# Antibody Fv substitutions against a bacterial DUF2203 protein

The target was a bacterial DUF2203 domain-containing protein.

Target sequence: MLFEKYFTPAEAVKTLLLVKQIVRDILNSASELRLLKIGEQKDILDNPVIADHLQKINDYVEEIKELGCFYKDWNFEIGLVDFPSIINEEEVMLCWKSDETEIKYYHYYKDGFAGRKPIPEKYFVEEIVA

Starting Fv, with heavy (HC) and light (LC) chains each numbered sequentially: VH: QVQLQQPGTDLVKPGASVKLSCKASGYTFKYYEMHWVKQRPGQGLEWIGNIQLTYGDTNQNEKFKNKATLTVDKSSSTAYMHLSSLTSEDSAVYYCAIIGIVYDYWGQGTTLTVSS VL: DIVMTQSQKFMSTSVGDRVSVTCKASQNIGDYLAWYQQKPGQSPKALIYSASNRYSGVPDRFTGSGSGTDFTLTISDVQSEDLTEYFCEQRYDLSLTFGGGTKLEIK

All structures and binding outcomes here came from computational prediction, not from measurement.

## 1. LC Tyr32Lys

LC Tyr32, in CDR-L1, lay against target Glu77 and Ile78. With lysine there, predicted binding was stronger than for the starting Fv, and this design became the current lead. Lys32 touched only Glu77, while HC Ile101 reached target Arg34 and LC Leu94 reached target Phe113. A positive side chain probably suited the acidic neighbour better than a ring did.

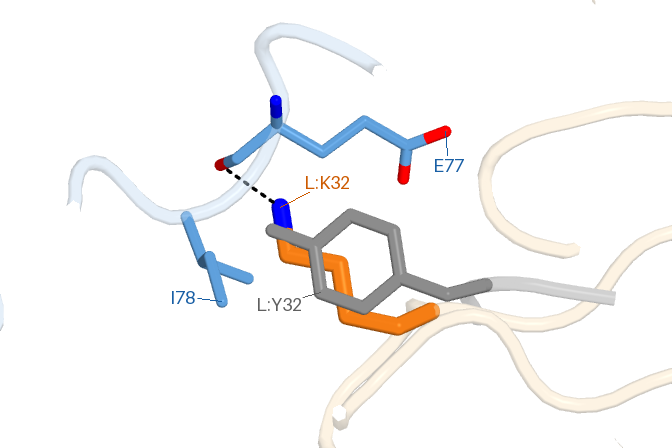
LC Tyr32Lys beside target Glu77 and Ile78, with the old side chain gray, the new one orange and target residues blue. These views use one predicted model apiece and draw its polar contacts as dashes; the description keeps to bonds found in a majority of the models.

## 2. HC Tyr31Leu

In CDR-H1, HC Tyr31 contacted target Asn58, Val61 and Trp74 and hydrogen-bonded to Glu62. The modelled interaction got stronger with leucine, which was carried forward. Leu31 gave up the hydrogen bond but added target Ile57 and Phe76, and HC Tyr55 now bonded to Glu62. The branched aliphatic side chain seemed to fit this hydrophobic patch better.

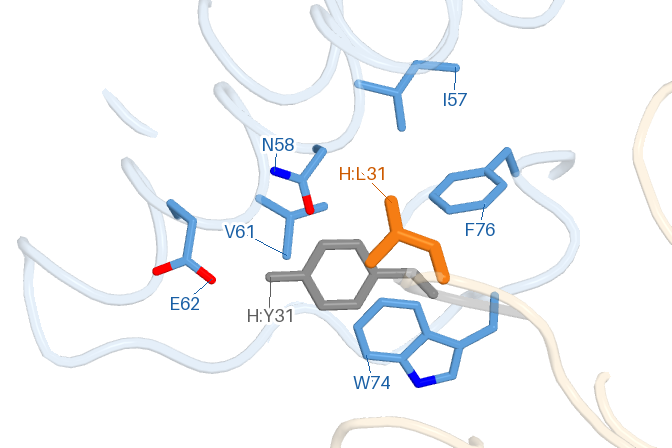
HC Tyr31Leu with target Ile57, Asn58, Val61, Glu62, Trp74 and Phe76.

## 3. HC Leu31Arg, HC Asp57Ile and LC Tyr49Lys

HC Leu31 occupied that patch, HC Asp57 in CDR-H2 formed a salt bridge with target Lys72, and framework LC Tyr49 hydrogen-bonded to the backbone of target Arg34. Replacing all three made predicted binding far weaker. No reliable pose emerged, so the new contacts were unknown. A charge among hydrophobic residues, a lost salt bridge and a lysine near arginine were all plausible causes.

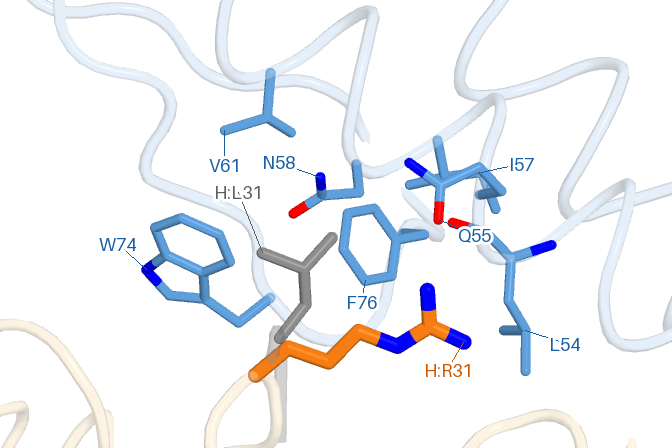
HC Leu31Arg laid onto the earlier pose, near target Leu54, Ile57, Val61, Trp74 and Phe76.

## 4. HC Asp57Pro

Besides pairing with target Lys72, HC Asp57 hydrogen-bonded to target Trp74. Proline alone at this position left the modelled interaction much weaker. It made no lasting target contact. Losing the carboxylate's polar bonds was a likely cause, though proline may also have strained the loop.

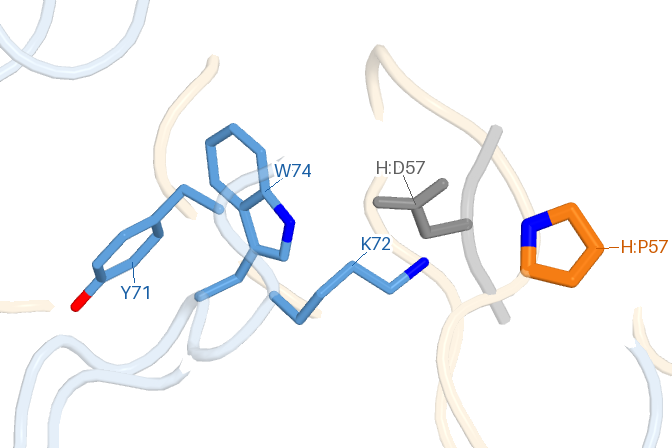
HC Asp57Pro near target Tyr71, Lys72 and Trp74.

## 5. HC Tyr55Asn

HC Tyr55, also in CDR-H2, rested on target Trp74 while hydrogen-bonding to Glu62. Predicted binding was far weaker with asparagine. Asn55 held neither partner, and new LC Tyr92 hydrogen bonds to target Lys97 and Asp99 did not compensate. Asparagine presumably lacked both the reach and the aromatic surface.

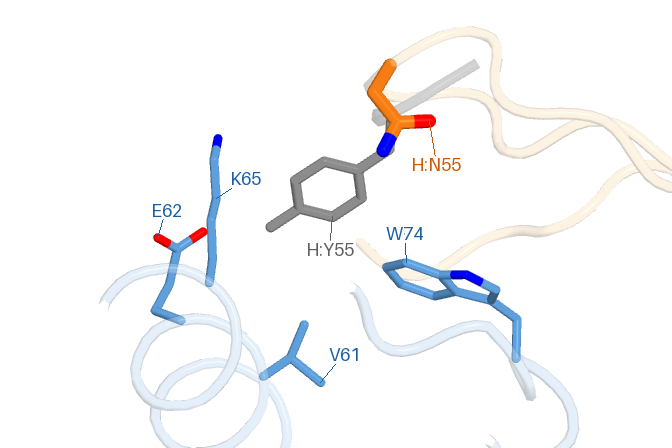
HC Tyr55Asn with target Val61, Glu62, Lys65 and Trp74.

## 6. HC Thr54Tyr, HC Tyr103Leu and LC Ser56Arg

HC Thr54 in CDR-H2 had no steady target partner, HC Tyr103 in CDR-H3 leaned on target Ile44, and LC Ser56 in CDR-L2 hydrogen-bonded to the backbone of target Gly39 and Gln41. Together the substitutions gave stronger predicted binding, and all three entered the current lead.

Tyr54 stayed off the target and Leu103 only grazed Ile44. Arg56 lay along Gly39 and Glu40, trading the backbone bonds for a salt bridge with Glu40. HC Lys30 also regained a salt bridge to target Glu62 that had been lost in design 2. The arginine offered an appealing explanation, but its contribution was not isolated.

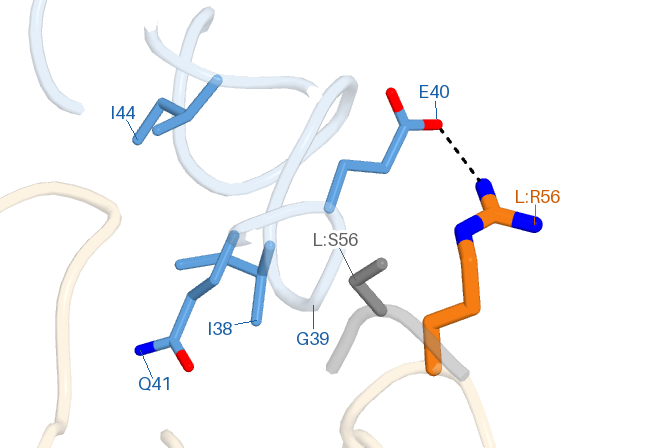
LC Ser56Arg with target Ile38, Gly39, Glu40, Gln41 and Ile44.

## 7. HC Val102Ile

HC Val102, in CDR-H3, sat against target Leu33 and Ile44. Although isoleucine added just one methylene, the modelled interaction got much weaker. Ile102 moved to target Ile38 and formed a backbone hydrogen bond with Gly39. HC Ile101 lost target Ala30, and HC Tyr55 lost its bond to Glu62. The extra bulk may have displaced a closely fitted loop.

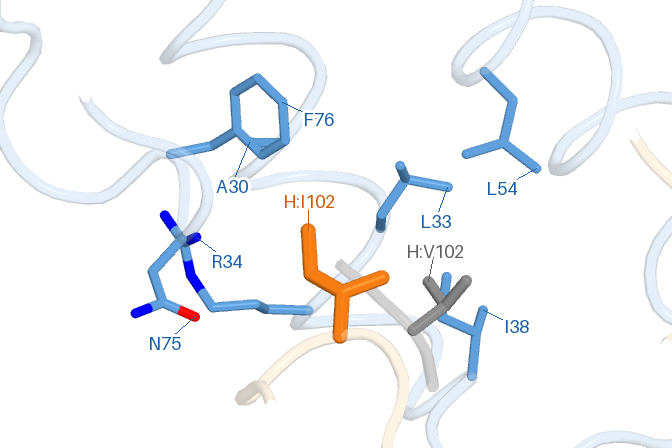
HC Val102Ile among target Ala30, Leu33, Arg34, Ile38 and Phe76.

## 8. HC Met34Ile

HC Met34, in CDR-H1, made no steady contact with the target. Predicted binding was weaker with isoleucine. Ile34 made none either, but HC Lys30 lost its hydrogen bond to target Asn58 and LC Leu94 left target Asp73. Any effect was probably indirect, perhaps through the packing that supports CDR-H1.

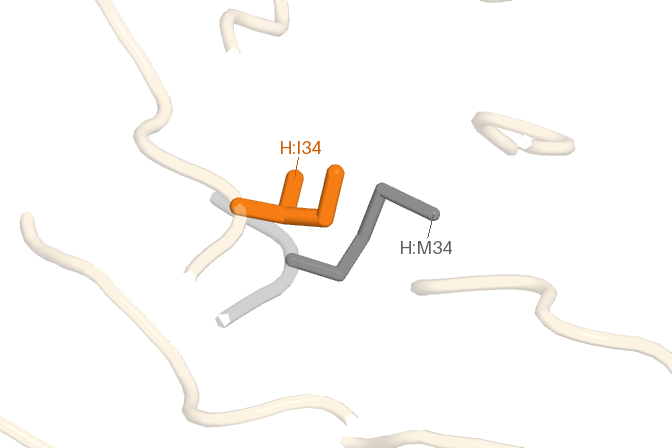
HC Met34Ile, with no target residue close enough to be drawn.

## 9. HC Tyr55Asp, HC Ile101Thr and HC Val102Ile

In the current lead, HC Tyr55 touched target Val61, Glu62 and Trp74. In CDR-H3, HC Ile101 packed against target Ala30, Leu33 and Arg34, and HC Val102 against Leu33 and Ile44. The combined change gave a far weaker modelled interaction.

The pose shifted, and Asp55 disengaged while HC Tyr54 took over its partners. Thr101 hydrogen-bonded to target Arg34 and Asn75, and Ile102 met Ala30, Arg34, Ile38 and Phe76. These contacts apparently could not replace the earlier fit. Val102Ile had been costly alone, so the share of the other substitutions was unclear.

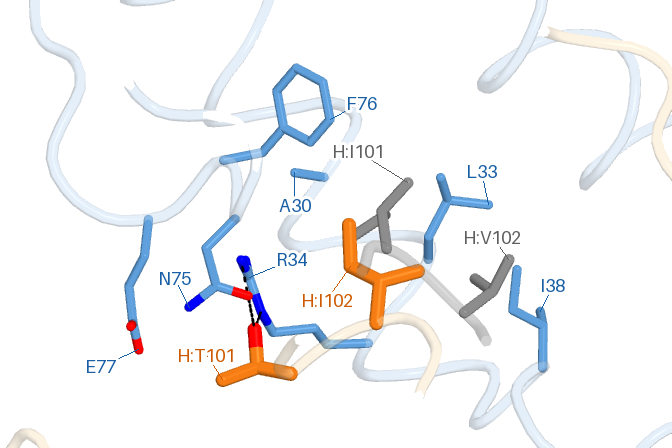
HC Val102Ile and HC Ile101Thr with target Ala30, Leu33, Arg34, Ile38, Asn75 and Phe76.

## 10. HC Ile99Glu

HC Ile99, in CDR-H3, only brushed target Asn75. Glutamate made predicted binding far weaker, with no dependable pose to inspect. So slight a contact did not explain the loss, though isoleucine may have supported the loop in a way that a charged residue could not.

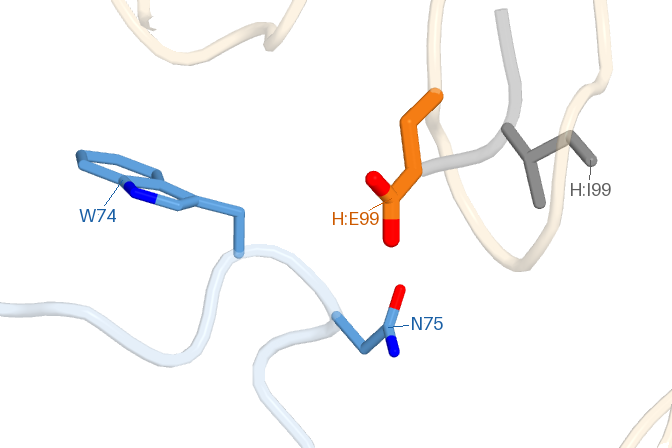
HC Ile99Glu near target Trp74 and Asn75.

## 11. HC Asp57Glu

This substitution lengthened HC Asp57, the salt-bridge partner of target Lys72, without changing its charge. The modelled interaction became much weaker. Glu57 kept the bridge and added a hydrogen bond to target Tyr109, but the pose moved and HC Lys30 lost its bonds to target Asn58 and Glu62. Along with the proline result, this suggested that both charge and length mattered.

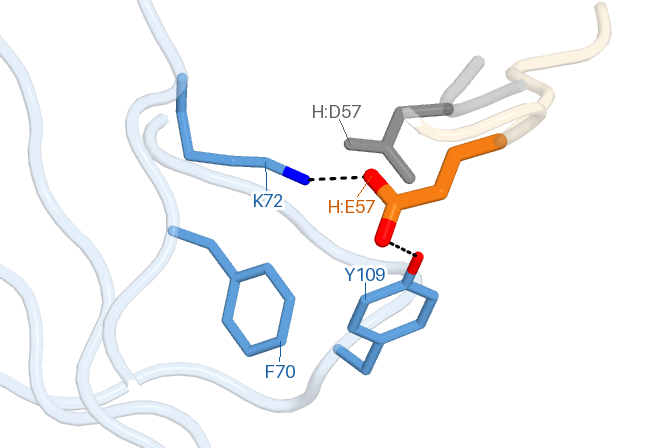
HC Asp57Glu with target Phe70, Lys72 and Tyr109.

## 12. LC Asp93Ser

LC Asp93, in CDR-L3, made glancing contact with target Asn75 and Phe113. Predicted binding was essentially unchanged with serine, and the current lead stayed in place. Ser93 still skimmed Asn75, suggesting that this peripheral position contributed little.

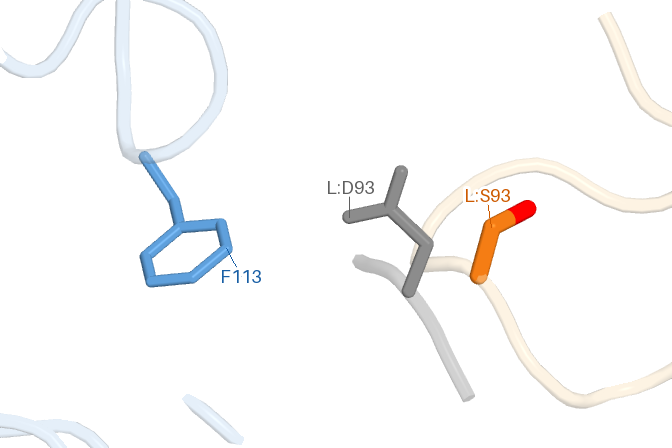
LC Asp93Ser near target Phe113.

## 13. HC Tyr55Asp, HC Gly100Asn and LC Arg91Ser

HC Tyr55 spanned target Val61, Glu62 and Trp74, HC Gly100 in CDR-H3 had no steady partner, and LC Arg91 in CDR-L3 lightly touched target Asn75 and Glu77. For this design, predicted binding was far weaker. None of the new residues engaged the target consistently. Swapping the ring for an acid near Glu62 was one likely factor, in line with design 5, but the effects could not be separated.

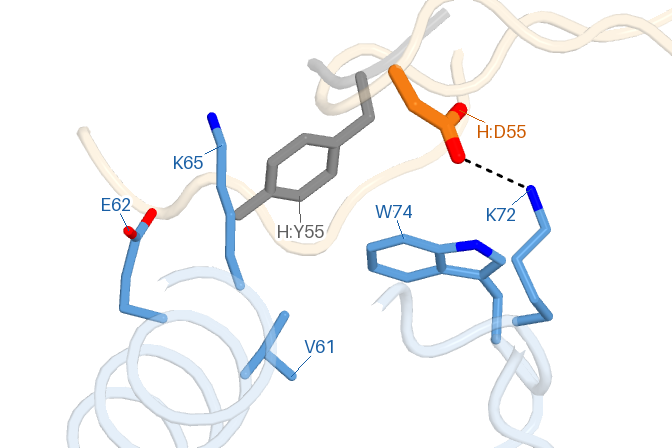
HC Tyr55Asp with target Val61, Glu62, Lys65, Lys72 and Trp74.

## 14. HC Ile101Tyr

HC Ile101 nestled against Ala30, Leu33 and Arg34 on a target helix. With tyrosine, the modelled interaction got far weaker. Tyr101 kept Arg34 but exchanged Ala30 and Leu33 for the loop residues Asn75 and Phe76. The ring was probably a poor shape for the nonpolar site that isoleucine had filled.

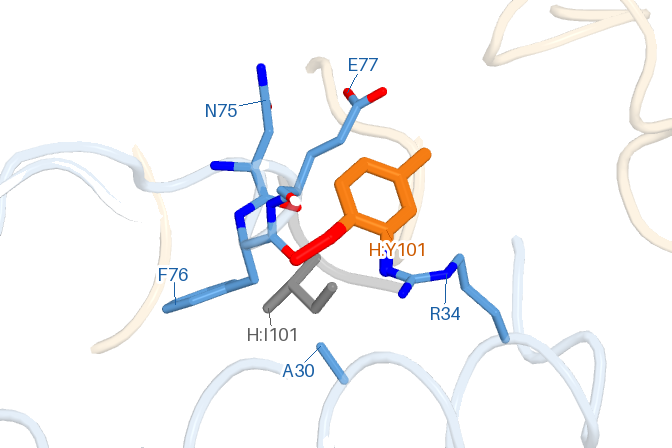
HC Ile101Tyr, with the old binder laid onto the new pose, near target Ala30, Arg34, Asn75, Phe76 and Glu77.

## 15. HC Gly100Asn, HC Val102Ile and LC Arg56Gly

HC Gly100 had no steady contact, HC Val102 touched target Leu33 and Ile44, and LC Arg56 paired with target Glu40. Much weaker predicted binding followed their replacement. In a shifted pose, Asn100 grazed target Trp74 and Asn75, Ile102 contacted Leu33, Ile38 and Phe76, and Gly56 had no salt bridge. A crowded CDR-H3 and the missing charge could both have contributed, but with Val102Ile present, this was no clean test of Arg56.

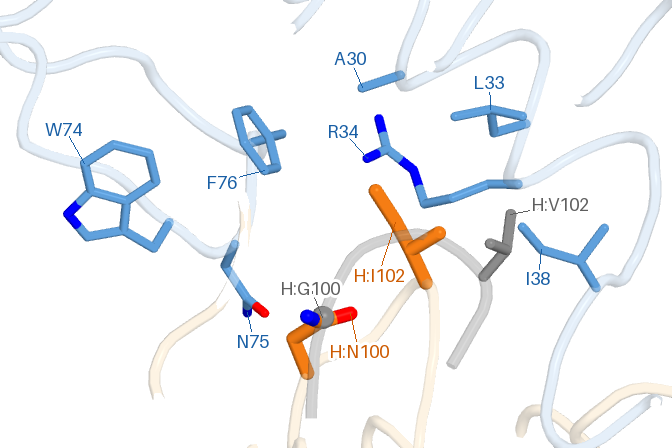
HC Val102Ile and HC Gly100Asn with target Leu33, Ile38, Trp74, Asn75 and Phe76.

## 16. HC Leu31Tyr

HC Leu31 now contacted target Leu54, Ile57, Asn58 and Phe76. Restoring the starting tyrosine left the modelled interaction far weaker. Tyr31 returned to Asn58, Val61 and Trp74, and hydrogen-bonded to Glu62 again. As in design 2, hydrophobic packing against Ile57 and Phe76 appeared to be worth more than that bond.

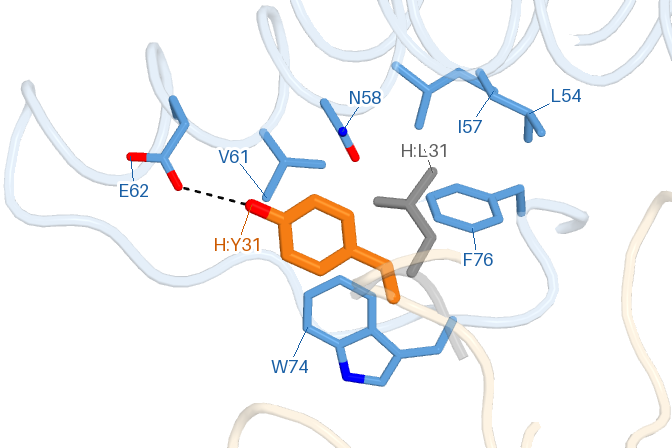
HC Leu31Tyr with target Leu54, Ile57, Asn58, Val61, Glu62, Trp74 and Phe76.

## 17. HC Gly100Glu

HC Gly100 preceded Ile101 and Val102 without holding the target itself. Predicted binding was much weaker with glutamate. Glu100 touched target Asn75, but HC Ile101 lost Ala30 and Arg34, and HC Leu31 lost Phe76. Glycine probably provided room or a backbone shape that the loop needed, which would also fit both designs containing Asn100.

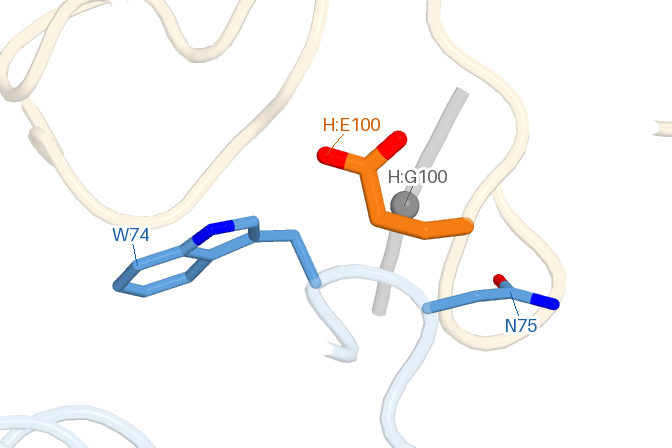
HC Gly100Glu near target Trp74 and Asn75.

## The best design and what the predictions favored

Design 6 was the best overall, with a confidently modelled interface and far stronger predicted binding than the starting Fv. It carried HC Tyr31Leu, Thr54Tyr and Tyr103Leu, plus LC Tyr32Lys and Ser56Arg.

Final sequence: VH: QVQLQQPGTDLVKPGASVKLSCKASGYTFKLYEMHWVKQRPGQGLEWIGNIQLYYGDTNQNEKFKNKATLTVDKSSSTAYMHLSSLTSEDSAVYYCAIIGIVLDYWGQGTTLTVSS VL: DIVMTQSQKFMSTSVGDRVSVTCKASQNIGDKLAWYQQKPGQSPKALIYSASNRYRGVPDRFTGSGSGTDFTLTISDVQSEDLTEYFCEQRYDLSLTFGGGTKLEIK

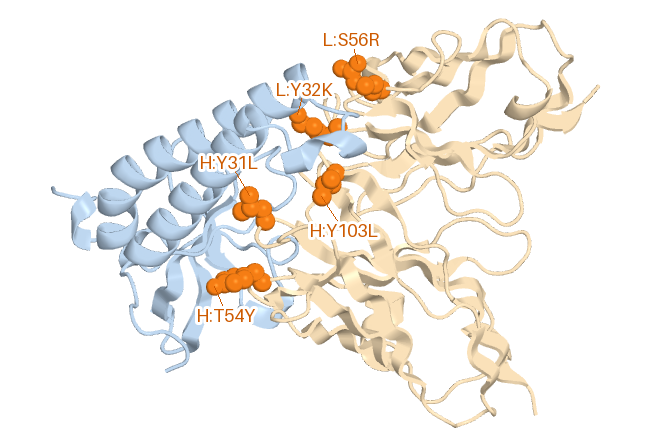
The final complex, with the target pale blue, the binder pale orange and side chains that differ from the start shown as orange spheres.

The predictions favored closely sized aliphatic side chains on the target's hydrophobic patches: HC Leu31 against Leu54, Ile57 and Phe76, HC Ile101 against Ala30, Leu33 and Arg34, and HC Val102 against Leu33 and Ile44. They favored a ring at HC Tyr55, which covered target Val61 and Trp74 while bonding to Glu62.

Around these sat complementary charges, with the short HC Asp57 facing target Lys72 and LC Lys32 forming a salt bridge to target Glu77. LC Arg56 paired with target Glu40 and HC Lys30 with target Glu62, though neither was tested alone.

The changes to avoid, by these predictions, were bulkier residues at HC 31, 101 or 102, small polar ones at HC 55, and even a longer acid at HC 57. HC Met34, Ile99 and Gly100 were also best left alone despite making little or no contact, probably because they helped hold the binding loops in position.